# Side-chain changes in a nanobody against an Acinetobacter Rep protein

The target is an Initiator Rep protein domain-containing protein from Acinetobacter.

Target sequence: MHSFSVKELDQLIENDLKEKKKSSKLLIGYKLFNDLMNDPKFYAEVTDSALSATKRKYKNLKIKITTDKYQLHFE

Starting nanobody, numbered sequentially along the chain: QVQLQESGGGLVQAGGSLRLSCAASGRGSNFINMGWFRQAPGKEREFVAAISFGGSVIKYVDSVKGRFTISRDNSKNTVYLEMNSLKPEDTAVYYCGANHYVTDYIDSESVYSYWGQGTQVTVSS

Backbone model:
């Protein structure tokens, strides 16, 4: 089973910031989201930034939790 | 819109080498997995090699192990396939595939949502 870490997520986000057109959303599959929430840093930032259960952010990207279990896609 | 552009194909003598490149461009081109597949005339497309964003998952089909090396430059959104000790049976159109899905099954054609147009590799004996 592949382990995808918050460190890897941060590297991917940093790479996305190099794009001419900045992303505003991060689509995360629900199982991947649950895995990432085991990381204390990710958990704290997501929960501290939440305006409601549906308005979460991580590193200034709005999180959309999707039904494709392990999706990870910038919009 | 996302574009995948392969390059580096050509005609080479058996025992020779080629380096394929696949550059991703456009919004959403930060792919999780990128890989190479190939299709010889009259055959189904087959897996060659694939690599995850961080390089933590790398797979090769057995027939190319030790001869081909996949690598990735994330700053250029580009995946490479260095092909050494080429054989006539490596002759095919090589396609670049990519996805936005965290998975260990990166050798499965079905997990790839984005495809390039392909580049021809011909190995003469």
């Amino acid at each position: 089973m592949h382990s995808f870490s918050v460190k890897e997520l941060d590297q991917l986000i940093e790479n996305d910031l190099k794009e001419k057109k900045k992303s505003s959303k991060l689509l995360i599959g629900y199982k991947l989201f649950n895995d990432l929430m085991n990381d204390p840093k990710f958990y704290a930032e997501v929960t501290d930034s939440a305006l409601s259960a549906t308005k979460r952010k991580y590193k200034n990207l709005k999180i959309k939790i999707t039904t494709d279990k392990y999706q990870l896609h910038f919009e | 819109q996302v574009q995948l552009q392969e390059s580096g194909g050509g005609l080479v003598q058996a025992g020779g080498s080629l380096r394929l490149s696949c550059a991703a461009s456009g919004r959403g081109s930060n792919f999780i997995n990128m890989g190479w597949f190939r299709q010889a005339p009259g055959k189904e497309r087959e897996f060659v090699a694939a690599i995850s964003f961080g390089g933590s998952v790398i797979k090769y089909v057995d027939s190319v192990k030790g001869r081909f090396t996949i690598s990735r430059d994330n700053s250029k959104n580009t995946v490479y396939l260095e092909m050494n000790s080429l054989k006539p049976e490596d002759t095919a159109v090589y396609y670049c595939g990519a996805n936005h899905y965290v998975t260990d099954y990166i050798d499965s054609e079905s997990v790839y949502s984005y495809w390039g147009q392909g580049t021809q590799v011909t190995v003469s004996s």

All structures and binding effects described here are computed predictions, not measurements.

## Round 1: G26K

Gly26, in the binder's CDR1, only grazes the target's Glu19. With G26K, predicted affinity shows no real departure from the starting design, which remains the incumbent. Lys26 finds no lasting partner. The binder's Gly28 backbone gains a hydrogen bond to Glu19, while its framework Asn77 loses those to the target's Asn15 and Glu19.

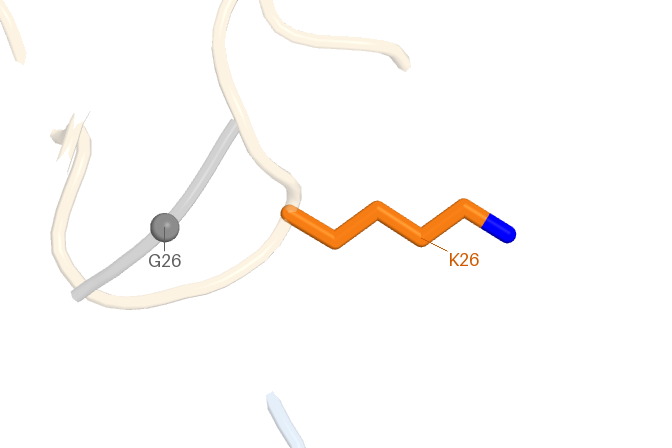
G26K, with the old binder laid onto the new pose and the old side chain gray, the new orange and target residues blue, though none is near enough to draw. In every panel, a dashed line is a polar contact in that particular model; the text goes by what most predictions agree on, which may be fewer bonds.

## Round 2: R27F and S56D

Arg27 in CDR1 lies near the target's like-charged Lys21, and Ser56 in CDR2 brushes its His2 and Glu8. For this variant, predicted affinity declines. It cannot be placed reliably, so its contacts are unknown. Asp56 may repel Glu8, but either change could be responsible.

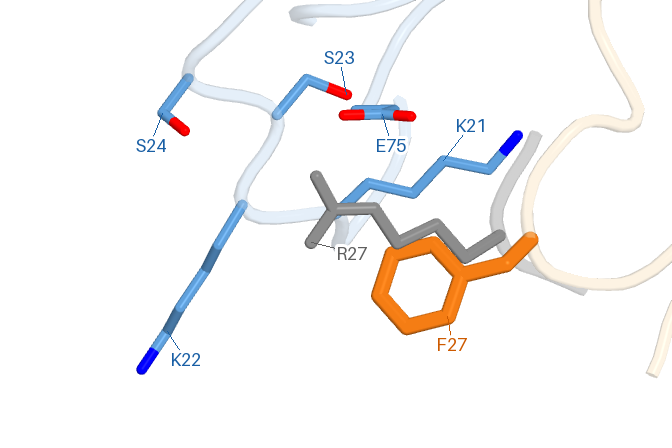
R27F beside the target's Lys21, Lys22 and Glu75.

## Round 3: F53W and H100N

Phe53 in CDR2 rests against the target's helical Gln11, Leu12 and Asn15. His100 in CDR3 pairs backbone to backbone with the target's Leu72, and leans on and hydrogen-bonds to its His73. The variant's modelled binding underperforms the incumbent's. No dependable pose emerges; the bulkier tryptophan or the lost histidine ring could be the cause.

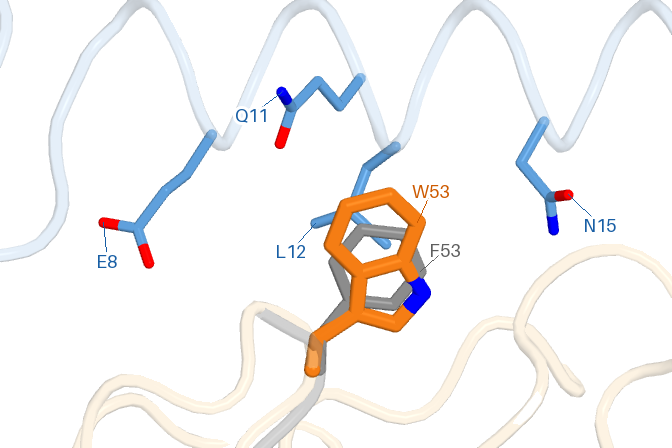
F53W with the target's Glu8, Gln11, Leu12 and Asn15.

## Round 4: V57I and V111L

Val57 in CDR2 touches the target's His2, while Val111 in CDR3 has no regular partner. Predicted affinity is maintained, and the incumbent stays. Ile57 keeps the same contact and Leu111 makes none, so the extra carbons apparently find nothing new to cover.

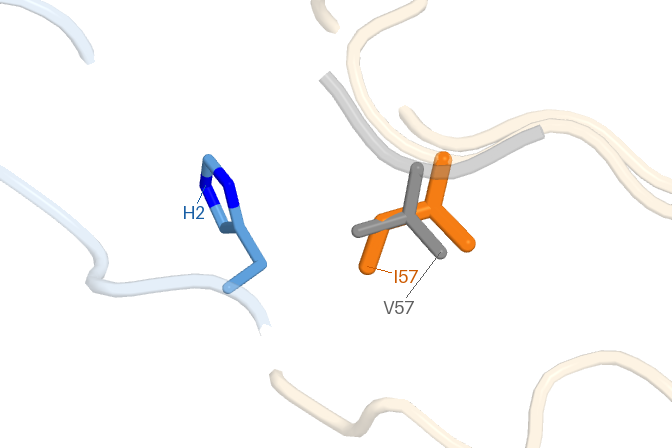
V57I next to the target's His2.

## Round 5: F53Y and S56N

The binder's Phe53 lies on the target's Gln11, Leu12 and Asn15, and Ser56 skims its His2 and Glu8. This variant is predicted to bind about as well as the incumbent and is not adopted. Tyr53 meets the target's Phe4 and Leu12, Asn56 grazes its Ser3 and Glu8, and neighboring contacts reshuffle. The site seems to tolerate a similar aromatic ring.

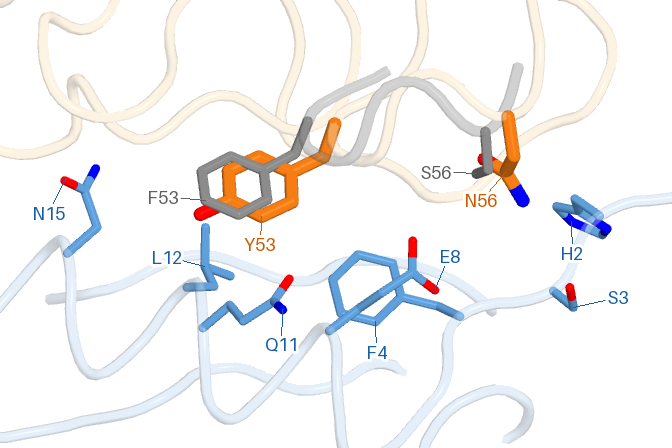
F53Y and S56N among target residues including Phe4, Glu8 and Leu12.

## Round 6: I32V and Y101R

Ile32 in CDR1 contacts the target's Leu12 and Leu72; Tyr101 in CDR3 lies against its Asp68, Tyr70 and Gln71. With these changes, predicted affinity increases, and the variant becomes the incumbent. Val32 retains only Leu72, while Arg101 forms a salt bridge with Asp68. The binder's Asn30 trades a hydrogen bond to the target's Asp16 for one to the Leu12 backbone. Charge pairing plausibly helps, though its share is not isolated.

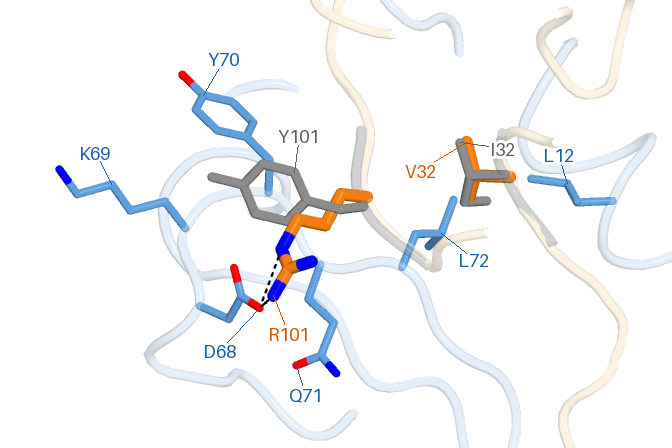
Y101R and I32V with target residues including Leu12, Asp68 and Leu72.

## Round 7: N30G and V102S

Asn30 in CDR1 hydrogen-bonds to the target's Asn15 and Leu12 backbone and touches its Phe74. Val102 in CDR3 nestles among the target's Phe4, Leu32 and Leu72, pairing backbones with Tyr70. The prediction is a steep decline from the incumbent, with no trustworthy pose. Glycine removes a bonding side chain and serine would put a hydroxyl among nonpolar groups; either could be costly.

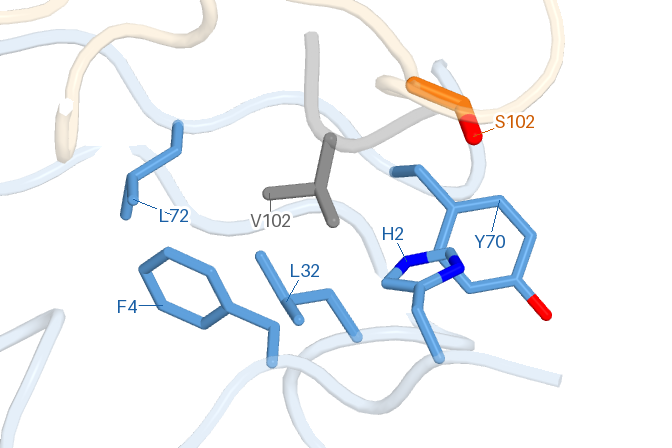
V102S, laid onto the earlier design's pose, with the target's Phe4, Leu32, Tyr70 and Leu72.

## Round 8: V32L and R101Y

The binder's Val32 touches the target's Leu72, and Arg101 pairs with its Asp68. For this variant, computed affinity declines. Leu32 of the binder reaches the target's Phe4, Leu12 and Leu72, while Tyr101 lies against Asp68 and Tyr70 without a salt bridge. Broader nonpolar contact apparently does not replace the charge pair, although leucine itself may fit less well.

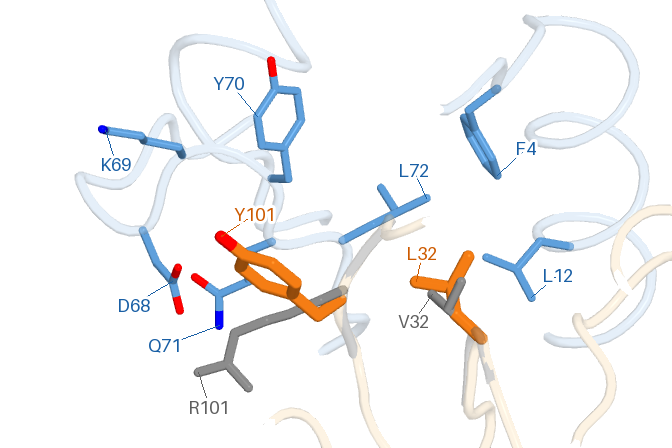
R101Y and V32L with target residues including Phe4, Leu12, Asp68 and Leu72.

## Round 9: N30Y and R101K

The binder's Asn30 engages the target's Leu12, Asn15 and Phe74, and Arg101 bridges to its Asp68. The variant's predicted binding falls far short of the incumbent's, and its placement is uncertain. Lysine preserves the charge, which casts suspicion on the bulky Tyr30, but arginine's reach and bonding geometry may matter too.

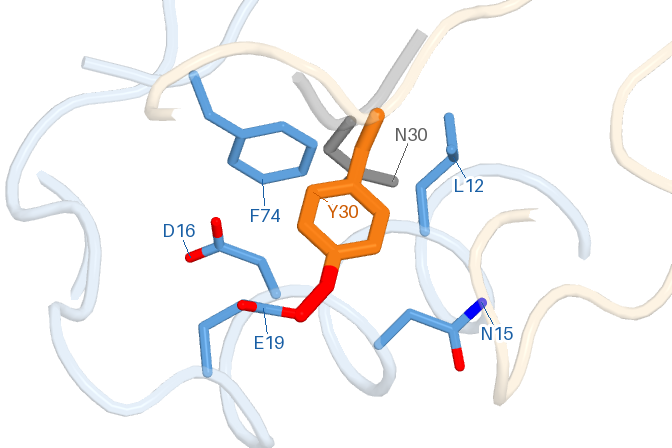
N30Y with the target's Leu12, Asn15, Asp16, Glu19 and Phe74.

## Round 10: G54S and Y105E

Neither Gly54 in CDR2 nor Tyr105 in CDR3 keeps in contact with the target. Predicted affinity improves, and both changes pass into the new incumbent. Ser54 sits against the target's Glu8 and hydrogen-bonds to it, while Glu105 remains unengaged. A hydroxyl suits a carboxylate, making serine the likelier contributor, though it is not tested alone.

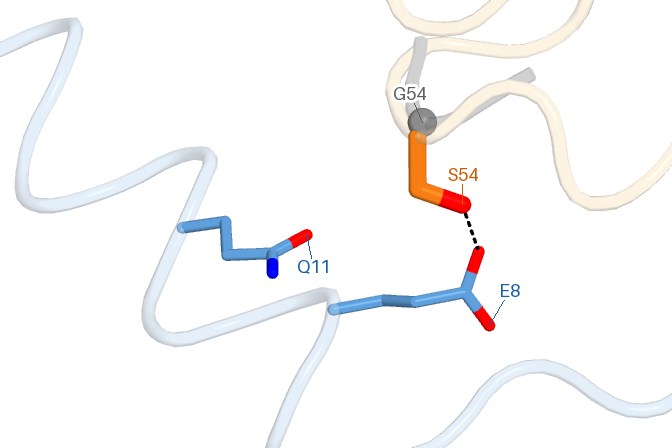
G54S with the target's Glu8 and Gln11.

## Round 11: F31I and F53D

Phe31 in CDR1 only brushes the target's Leu12, whereas Phe53 covers its Gln11, Leu12 and Asn15. This variant is predicted to be a much weaker binder, and it yields no reliable pose. Aspartate would put a negative charge against nonpolar Leu12 and near Glu8, a likely penalty, though Ile31 may contribute.

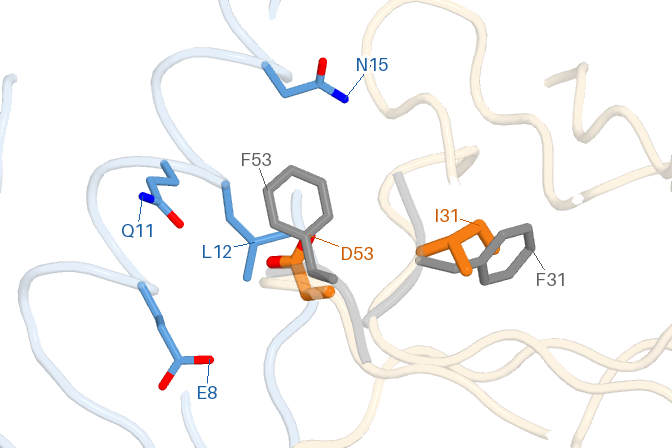
F53D and F31I, laid onto the earlier design's pose, with the target's Glu8, Gln11, Leu12 and Asn15.

## Round 12: F53W and S113D

The binder's Phe53 again starts against the target's Gln11, Leu12 and Asn15; Ser113 in CDR3 has no stable contact. With this pair, modelled affinity decreases. Trp53 keeps the same partners and Asp113 gains none, but the binder's Asn30 loses the target's Leu12 backbone and Phe74. The larger ring may disturb the neighboring CDR1.

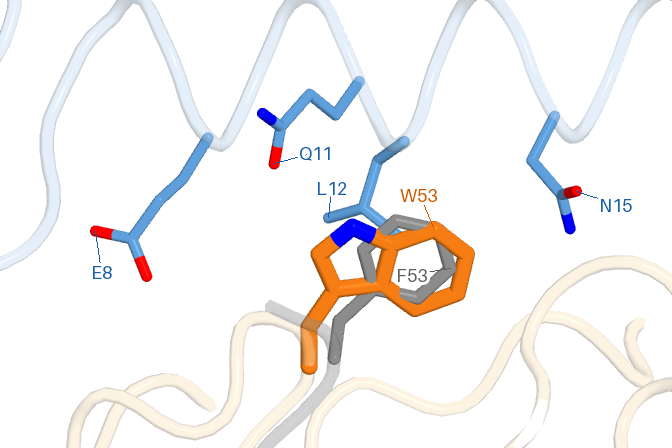
F53W beside the target's Glu8, Gln11, Leu12 and Asn15.

## Round 13: V32P and F53W

The binder's Val32 rests on the target's Leu72, and Phe53 on its Gln11, Leu12 and Asn15. The forecast for affinity is a large drop from the incumbent. Pro32 keeps Leu72, but Trp53 loses Gln11. The binder's Asn30 shifts toward the target's Asn15 and Asp16, and Ser56 loses a hydrogen bond it now has to Glu8 in the incumbent. Proline's rigid backbone may compound a poor tryptophan fit.

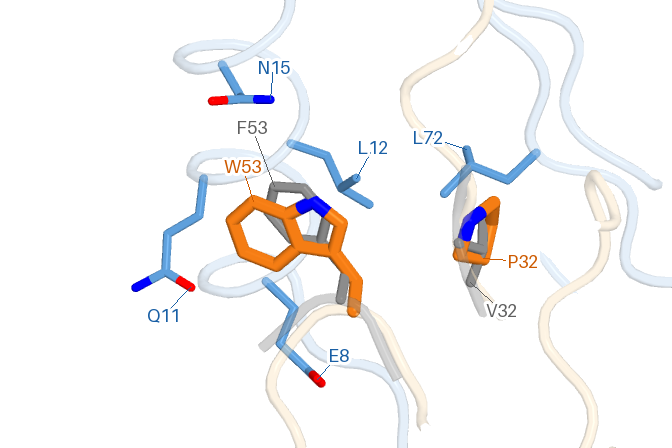
F53W and V32P with target residues including Gln11, Leu12, Asn15 and Leu72.

## Round 14: F53L

Here only the binder's Phe53 changes, at its seat on the target's Gln11, Leu12 and Asn15. For the F53L variant, predicted affinity declines sharply, and no convincing pose is found. Since leucine is also nonpolar, this isolated change suggests that the helix needs the flat, broad ring as well as hydrophobicity.

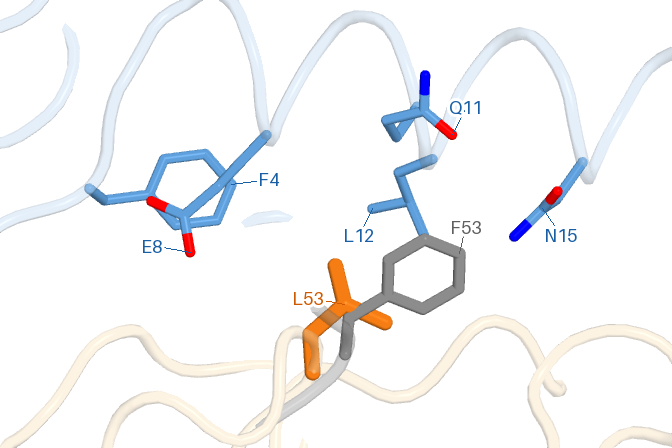
F53L with the target's Phe4, Glu8, Gln11, Leu12 and Asn15.

## Round 15: S56V and D104A

The binder's Ser56 hydrogen-bonds to the target's Glu8. Asp104 in CDR3 lies against the target's Met1 and His2, bonding to the His2 backbone. The variant's computed binding underperforms the incumbent's. Val56 touches His2 and Ala104 only grazes Met1. The binder's Arg27 gains a hydrogen bond to the target's Glu75 backbone, which seemingly cannot offset the lost polar contacts.

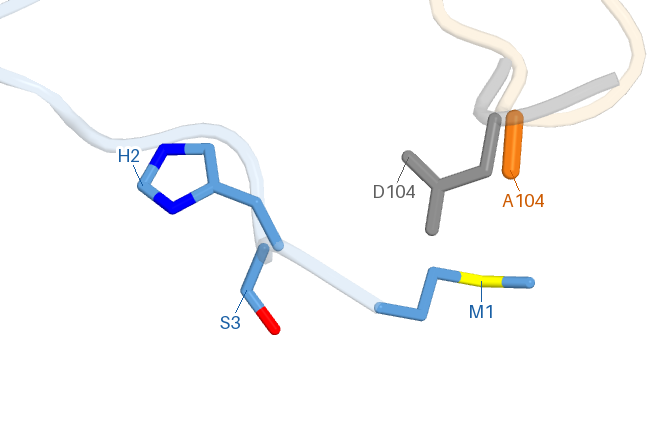
D104A with the target's Met1, His2 and Ser3.

## Round 16: N30S

The binder's Asn30 hydrogen-bonds to the target's Asn15 and Leu12 backbone and touches its Phe74. Predicted affinity improves, and N30S is carried forward. Ser30 keeps Phe74 and settles against the target's Asp16, hydrogen-bonding to it. The binder's Asn77 loses its bonds to the target's Asn15 and Glu19. A short hydroxyl side chain probably fits this spot better than an amide.

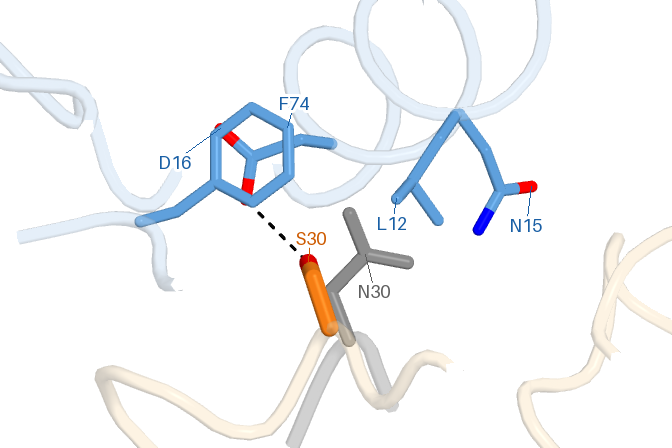
N30S with the target's Leu12, Asn15, Asp16 and Phe74.

## The best design

The best design carries N30S, I32V, G54S, Y101R and Y105E. It is predicted to bind far better than the start, with moderate confidence in the modelled interface.

Final sequence: QVQLQESGGGLVQAGGSLRLSCAASGRGSSFVNMGWFRQAPGKEREFVAAISFSGSVIKYVDSVKGRFTISRDNSKNTVYLEMNSLKPEDTAVYYCGANHRVTDEIDSESVYSYWGQGTQVTVSS

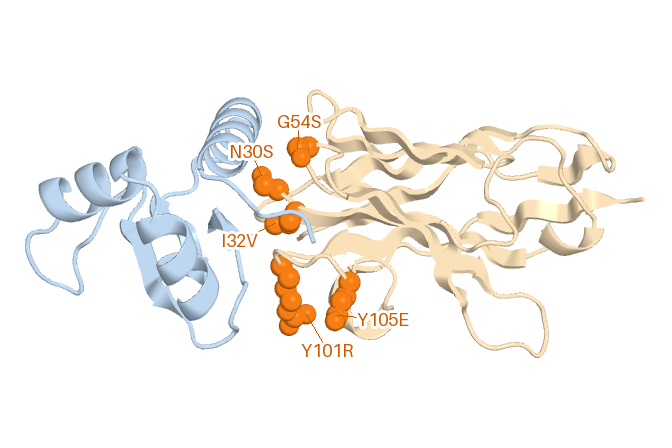
The whole final complex, with the target pale blue, the binder pale orange and side chains that differ from the start as orange spheres.

## What this target wants

Along the target's helix, the predictions favor phenylalanine at binder position 53, over Gln11, Leu12 and Asn15, with tyrosine apparently tolerated. They also favor small hydrogen-bond donors facing the helix's acids: Ser30 toward Asp16, and Ser54 and Ser56 toward Glu8.

Along the target's strand and adjoining loop, the favored designs keep backbone pairing through the binder's His100 and Val102. They have compact nonpolar side chains at binder positions 32 and 102 against the target's Leu72, and Arg101 opposite its Asp68. The binder's Asp104 holds the target's amino terminus.

The clearest change to avoid is leucine at binder position 53. Tryptophan or aspartate there, glycine or tyrosine at 30, proline at 32 and serine at 102 also accompany weaker predicted binding, though always alongside another change.